User: The target is the aliphatic amidase regulator from Pseudomonas aeruginosa: MSANSLLGSLRELQVLVLNPPGEVSDALVLQLIRIGCSVRQCWPPPESFDVPVDVVFTSIFQNRHHDEIAALLAAGTPRTTLVALVEYESPAVLSQIIELECHGVITQPLDAHRVLPVLVSARRISEEMAKLKQKTEQLQERIAGQARINQAKALLMQRHGWDEREAHQYLSREAMKRREPILKIAQELLGNEPSA

The starting design is a 69-residue minibinder: MRLIVYVDGRRVEMDSDQPYAEQADFTLIPFIDPDGNLPVMARLKNGTKISKQAELESEDEAVVALRVS

Backbone model:
């Protein structure tokens, strides 16, 4: 991906600055506008996103809004990128960064030169984590599917007195005959119907 | 300068010299960037603000699209 293509993709981003009004928020918003992002500002934290948001910038505070922010982010998509704004590097702040699973961190006072690099790296990390989660879910479905096939084989062996090879051949022939996956045949045999 | 703002596809014309343009559901506020750019903010009734840089179409016209919903 070229630098021009990267900058073009940044200009399509919907960015949320979830931070109290003030100098830090104003400075951050200005930098994000200069990068070309569409910048949304909300405070206090809303209960849900009204529109899809690609990136959230939020300050880490040791106050009552932490739970509201965590709940909002949990309701968002796995692809939403989170960047923390940090004033003090206390153990409590670091714990909150880990708990929120932040993809990037910017320390205060805000250095304008840090905004673009952190945004780029956080987006990259967030996208890779979303892809890994999707792959893990696909693998888990494969494992569950194989377990169902094995259960169907066991049922056929019990009902017909077949060995495993014969049960497998039955499932394979039915799958070939119907032009369907063996898993679908197994599910029907077990009485667990796939959704229509 | 003539400023054309699209808000969820709805076209609003204003002058960049106006302090704001009041609409039924939002207020549009252009402001001067020290670097000479022309950011436009939509302020919603719930306090939400959406900002984006307007881009020049000509010497005397700038355009920006904002998504508020």
């Amino acid at each position: 991906m070229s630098a021009n293509s990267l900058l073009g993709s940044l200009r399509e981003l919907q960015v949320l600055v979830l931070n109290p009004p003030g100098e830090v928020s104003d400075a951050l918003v200005l930098q994000l506008i200069r990068i070309g992002c569409s910048v949304r500002q909300c405070w206090p934290p809303p209960e849900s996103f009204d529109v899809p948001v690609d990136v959230v910038f939020t300050s880490i505070f040791q106050n009552r809004h932490h739970d509201e922010i965590a709940a909002l982010l949990a309701a968002g998509t796995p692809r939403t990128t989170l960047v923390a704004l940090v004033e003090y590097e206390s153990p409590a702040v670091l714990s909150q960064i880990i708990e929120l699973e932040c993809h990037g961190v910017i320390t205060q006072p805000l250095d304008a030169h840090r905004v673009l690099p952190v945004l780029v790296s956080a987006r990259r990390i967030s996208e890779e984590m979303a892809k890994l989660k999707q792959k893990t879910e696909q693998l888990q479905e494969r494992i569950a599917g194989q377990a169902r096939i094995n259960q169907a084989k066991a049922l056929l062996m019990q009902r017909h007195g077949w060995d495993e090879r014969e049960a497998h051949q039955y499932l394979s022939r039915e799958a070939m005959k119907r032009r369907e996956p063996i898993l679908k045949i197994a599910q029907e045999l077990l009485g667990n119907e796939p959704s229509a | 300068m003539r400023l054309i703002v699209y808000v969820d596809g709805r076209r609003v014309e204003m002058d960049s010299d106006q302090p704001y343009a009041e609409q039924a559901d939002f207020t549009l506020i252009p402001f001067i960037d020290p670097d000479g750019n022309l950011p436009v903010m939509a302020r919603l009734k719930n306090g939400t603000k959406i900002s984006k840089q307007a881009e020049l179409e000509s010497e005397d016209e700038a355009v920006v699209a904002l998504r508020v919903s």

How does it sit?

Model: Its fifth strand pairs with a target strand, binder K49 and S51 making backbone hydrogen bonds with target Q41 and V39. Binder P39, S51 and Q53 surround I33 on a target helix, while binder D33 and D35 form salt bridges with target R34. Binder T48 and I50 rest against target R40. All structures and outcomes here are computed predictions, not measurements.

User: Tell me if P34W with S51E compromises binding.

Model: Yes, predicted binding is severely compromised. Binder S51 originally lies against target I33, and binder P34 only grazes target R34. The candidate has no reliable placement. A charge beside that hydrophobic patch may be costly, but the tryptophan could also be responsible.

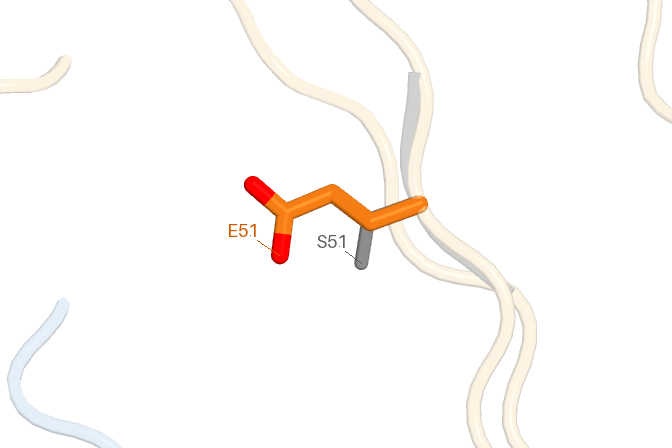
S51E, with the old binder overlaid on the new pose and no target residue near enough to draw; close-ups show old side chains gray, new ones orange and target residues blue. In every panel, a dashed line is a polar contact in that particular model; the discussion ignores those that don't recur across predictions.

User: True or false: with I50V and S51Y, the binder no longer binds as well as the starting design.

Model: False; it is predicted to bind slightly better and becomes the baseline for further replacements. Binder V50 still meets target R40. Binder Y51 keeps the backbone pairing and reaches target V29 and V39 as well as I33. The ring plausibly covers this hydrophobic surface better than serine, though the two replacements share the result.

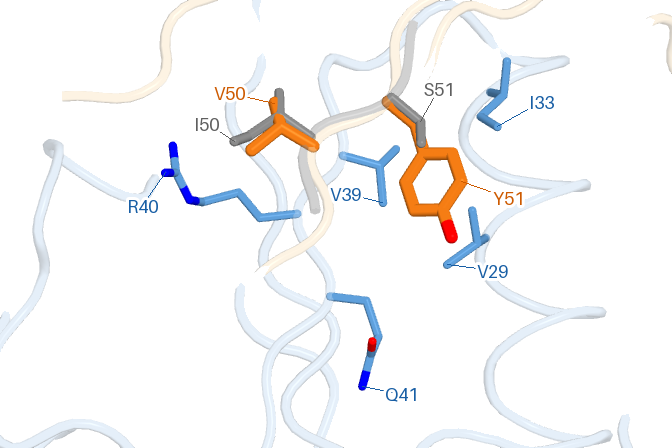
S51Y and I50V with target V29, I33, V39, R40 and Q41.

User: Real talk, are Q23E, P39V and Q53M bad news for binding?

Model: No, good news: predicted binding rises sharply, and all three join the baseline. Binder V39 keeps proline's contact with target I33, and binder M53 spans target I33 and R34, where glutamine meets only I33. Binder position 23 stays off the interface. Binder Y51 gains a hydrogen bond to target Q41, and binder K52 trades one with target S38 for one with the target G36 backbone. A more hydrophobic cover for I33 may explain the gain.

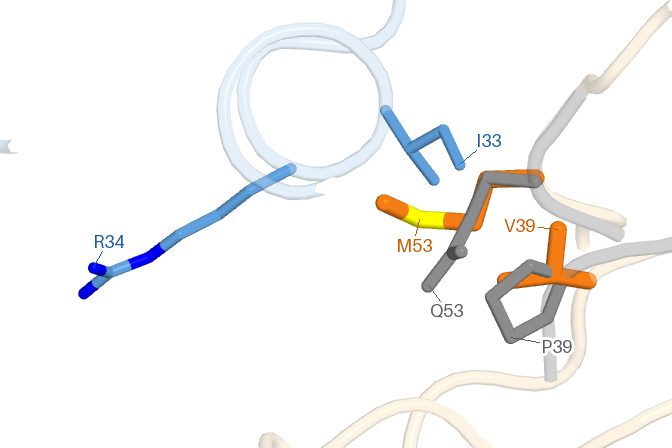
Q53M and P39V with target I33 and R34.

User: Tell me if V39A, D60E and V64A compromise binding.

Model: Yes, modelled binding falls steeply, with no dependable pose. Of these binder positions, only 39 touches the target in the baseline, at I33. Alanine may be too short there, or V64A may loosen the binder's fold.

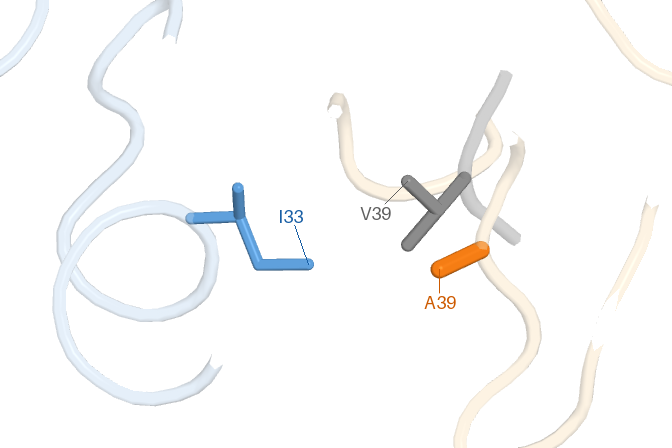
V39A with target I33.

User: True or false: with F26Y, the binder no longer matches the baseline.

Model: True, it is predicted to bind less well. Neither ring steadily contacts the target, yet binder T48, Y51 and M53 lose contact with target C42, Q41 and R34, respectively. The added hydroxyl perhaps disturbs the binder's own packing.

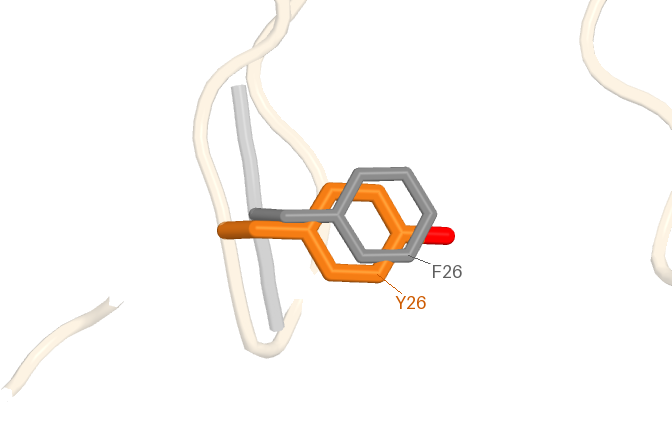
F26Y, with no target residue near enough to draw.

User: Real talk, are A24E, N46D and L56I bad news?

Model: Yes, predicted binding suffers. Binder N46 brushes target D50, but aspartate does not, possibly through charge repulsion. The other two positions make no lasting target contact. Binder M53 also loses target R34, and binder R67 loses target P52.

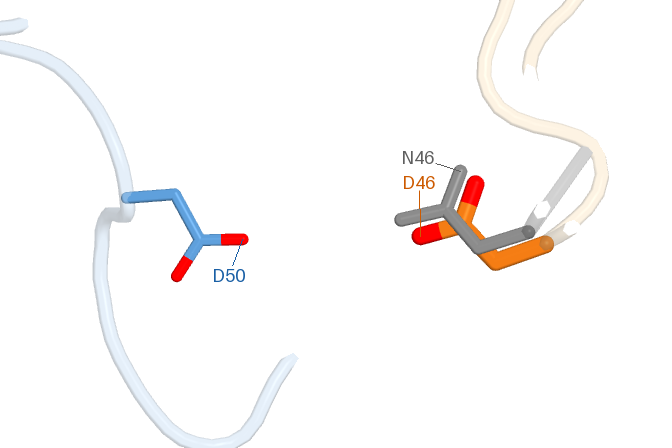
N46D with target D50.

User: Tell me if I4A, L56I and V68A compromise binding.

Model: Yes, expected binding drops greatly, and the candidate cannot be placed reliably. In the baseline, the backbone of binder V68 hydrogen-bonds to target R40, while binder I4 and L56 lie outside the interface. Trimming two hydrophobic side chains might undermine the fold.

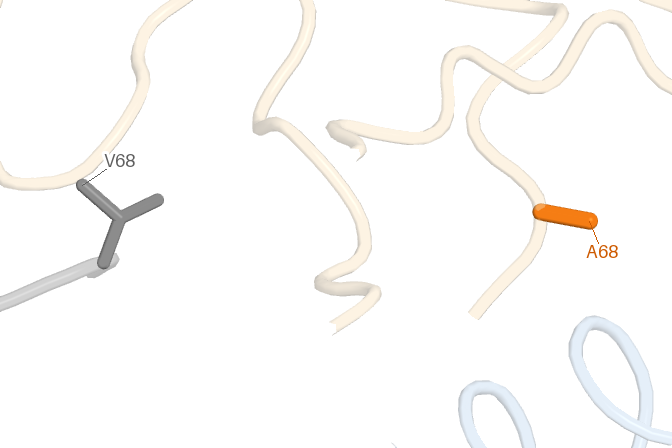
V68A, with the old binder overlaid on the new pose and no target residue near enough to draw.

User: True or false: with G47H, E55W and R67Y, binding falls short of the baseline.

Model: True, by a large predicted margin. Binder Y67 keeps the backbone hydrogen bond to target R40 but loses arginine's packing against target V51 and P52. Binder H47 only skims the target, and W55 finds no steady partner there. Binder Y51 also loses its packing against target V39 and its bond to Q41. Any of these bulky replacements could contribute.

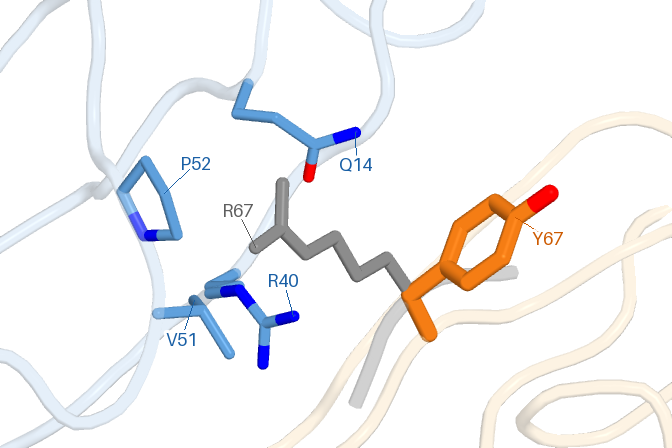
R67Y with target Q14, R40, V51 and P52.

User: Real talk, is I32R bad news?

Model: No, predicted binding rises slightly, making this the baseline. Neither side chain steadily touches the target, so the contacts do not explain it.

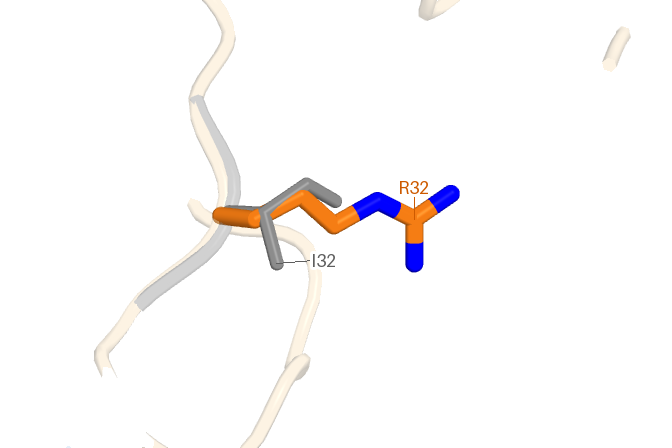
I32R, with no target residue near enough to draw.

User: Tell me if V39F, K49E and R67W compromise binding.

Model: Yes, computed binding is compromised. Binder E49 keeps the backbone pairing with target Q41, but binder W67 loses target P52. Binder F39 reaches target R34 as well as I33, and that arginine's salt bridge moves from binder D35 to D33. Binder Y51 loses side-chain contacts with target V39 and Q41, suggesting the larger rings shift the fit.

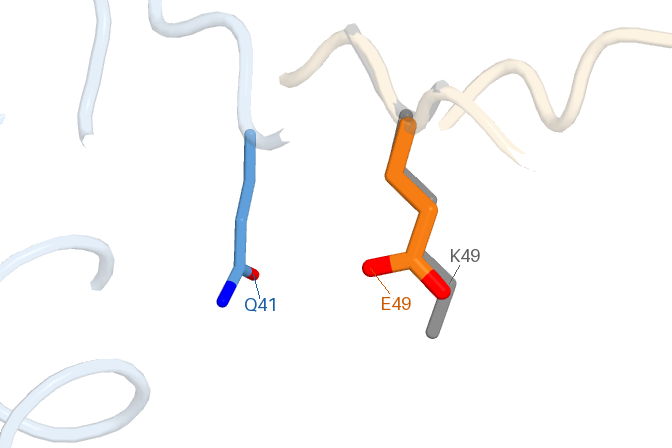
K49E with target Q41.

User: True or false: with Y51F, A65S and V68A, the binder no longer binds as well.

Model: True, it is expected to bind less well. Binder F51 keeps the hydrophobic contacts but lacks the hydroxyl that bonds to target Q41. Binder S65 stays off the interface. Although binder A68 gains a backbone bond to target R40, binder T48 loses its packing there, and binder K52 loses its bonds to target R11 and G36. No single replacement can be blamed.

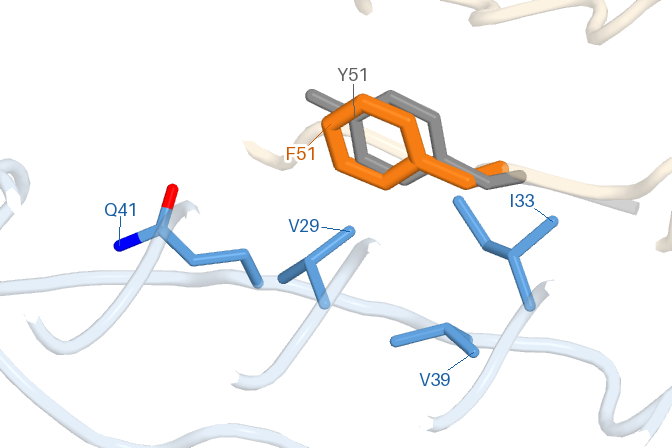
Y51F with target V29, I33, V39 and Q41.

User: Real talk, are K49D and E59D bad news?

Model: No, the prediction is neutral, and the baseline stays. Binder position 49 pairs with target Q41 through its backbone, which probably explains why it tolerates charge reversal; position 59 has no steady target contact. New polar contacts with target D50 and R11 may offset binder T48 losing target R40 and binder Y51 losing target Q41.

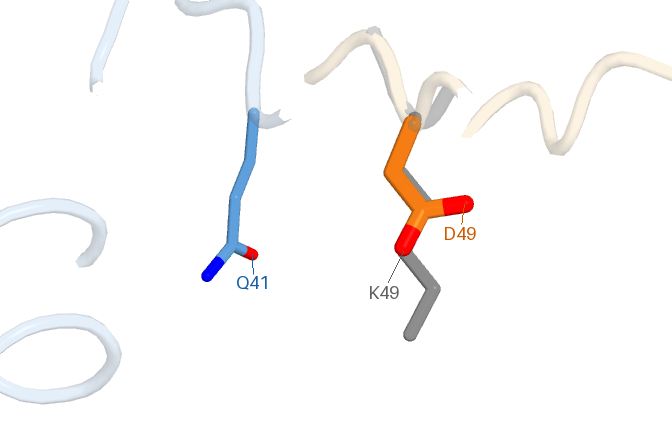
K49D with target Q41.

User: Tell me if D17S, V39P and Y51F compromise binding.

Model: No, predicted binding is about the same, so the baseline stands. Binder S17 is off the interface, and binder P39 still meets target I33. Binder F51 keeps its backbone pairing, but its ring retains only target V29. Contacts gained elsewhere, including binder F31 against target L30, may compensate. The tyrosine hydroxyl thus seems dispensable in some settings.

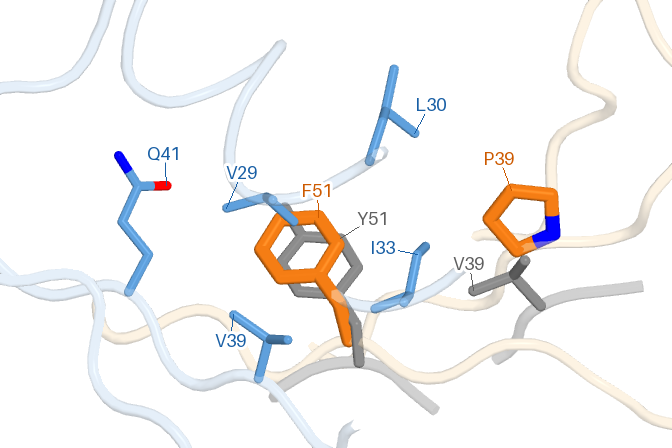
Y51F and V39P with target V29, L30, I33, V39 and Q41.

User: True or false: with R32I and M53R, binding falls below the baseline.

Model: False; it is predicted to bind about as well, though neither replacement is kept. Binder position 32 remains off the interface. Binder R53 gives up methionine's packing and approaches the like-charged target R11, but a new hydrogen bond to the target R34 backbone may balance that.

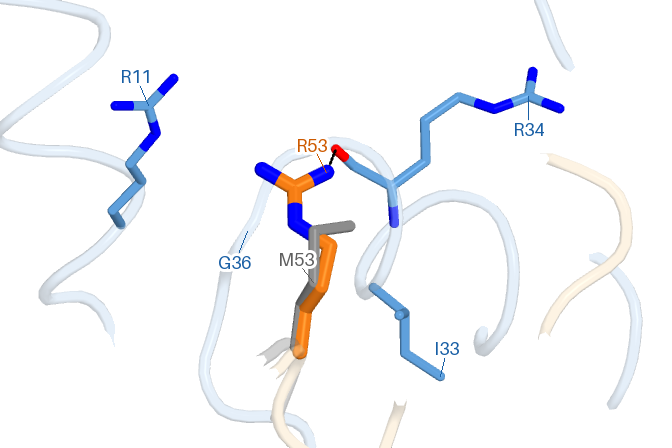
M53R with target R11, I33, R34 and G36.

User: Real talk, are A24E, R32K and V68A bad news?

Model: Yes, modelled binding suffers. Binder positions 24 and 32 have no steady target partners. Binder A68 gains a backbone bond to target R40, but binder T48, Y51 and K52 lose target C42, Q41 and R11, respectively. Both A24E and V68A recur in weaker candidates, though never alone.

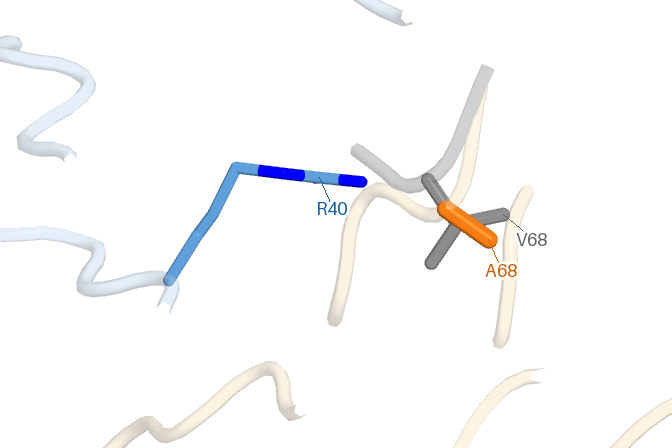
V68A with target R40.

User: Tell me if D35F compromises binding.

Model: No, predicted binding is intact, and the baseline is unchanged. The salt bridge to target R34 gives way to ring packing against that arginine, while binder M53 loses target I33 and R34. Arginine's flat face can suit an aromatic partner, which may compensate.

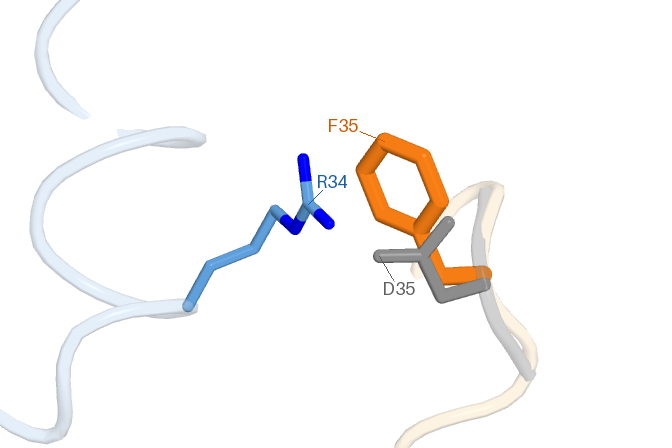
D35F with target R34.

User: Which design is best overall, and what does this target want?

Model: The candidate carrying Q23E, I32R, P39V, I50V, S51Y and Q53M, predicted to bind far better than the start: MRLIVYVDGRRVEMDSDQPYAEEADFTLIPFRDPDGNLVVMARLKNGTKVYKMAELESEDEAVVALRVS

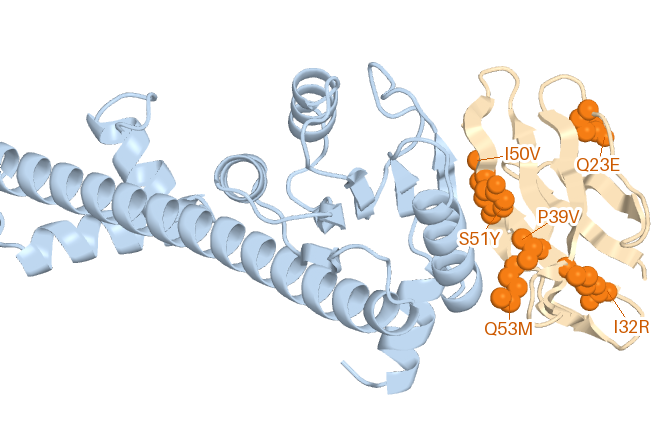
The final complex, with the target pale blue, the binder pale orange and side chains that differ from the start as orange spheres.

The predictions favor a strand that pairs with target Q41 and V39 through the backbones of binder positions 49 and 51, with either charge tolerated at 49. They also favor hydrophobic cover around target V29 and I33: an aromatic ring at binder 51, valine or proline at 39, and methionine at 53, where arginine also appears tolerable.

Target R34 accepts aspartate or phenylalanine at binder 35. Binder T48 and V50 lie against target R40, binder K52 bonds to the target backbone, and binder R67 reaches target P52.

Replacements to avoid in the binder include F26Y and, less certainly because they come in groups, glutamate at 51, aromatic rings at 67, alanine or phenylalanine at 39, and trimming I4, V64 or V68 to alanine.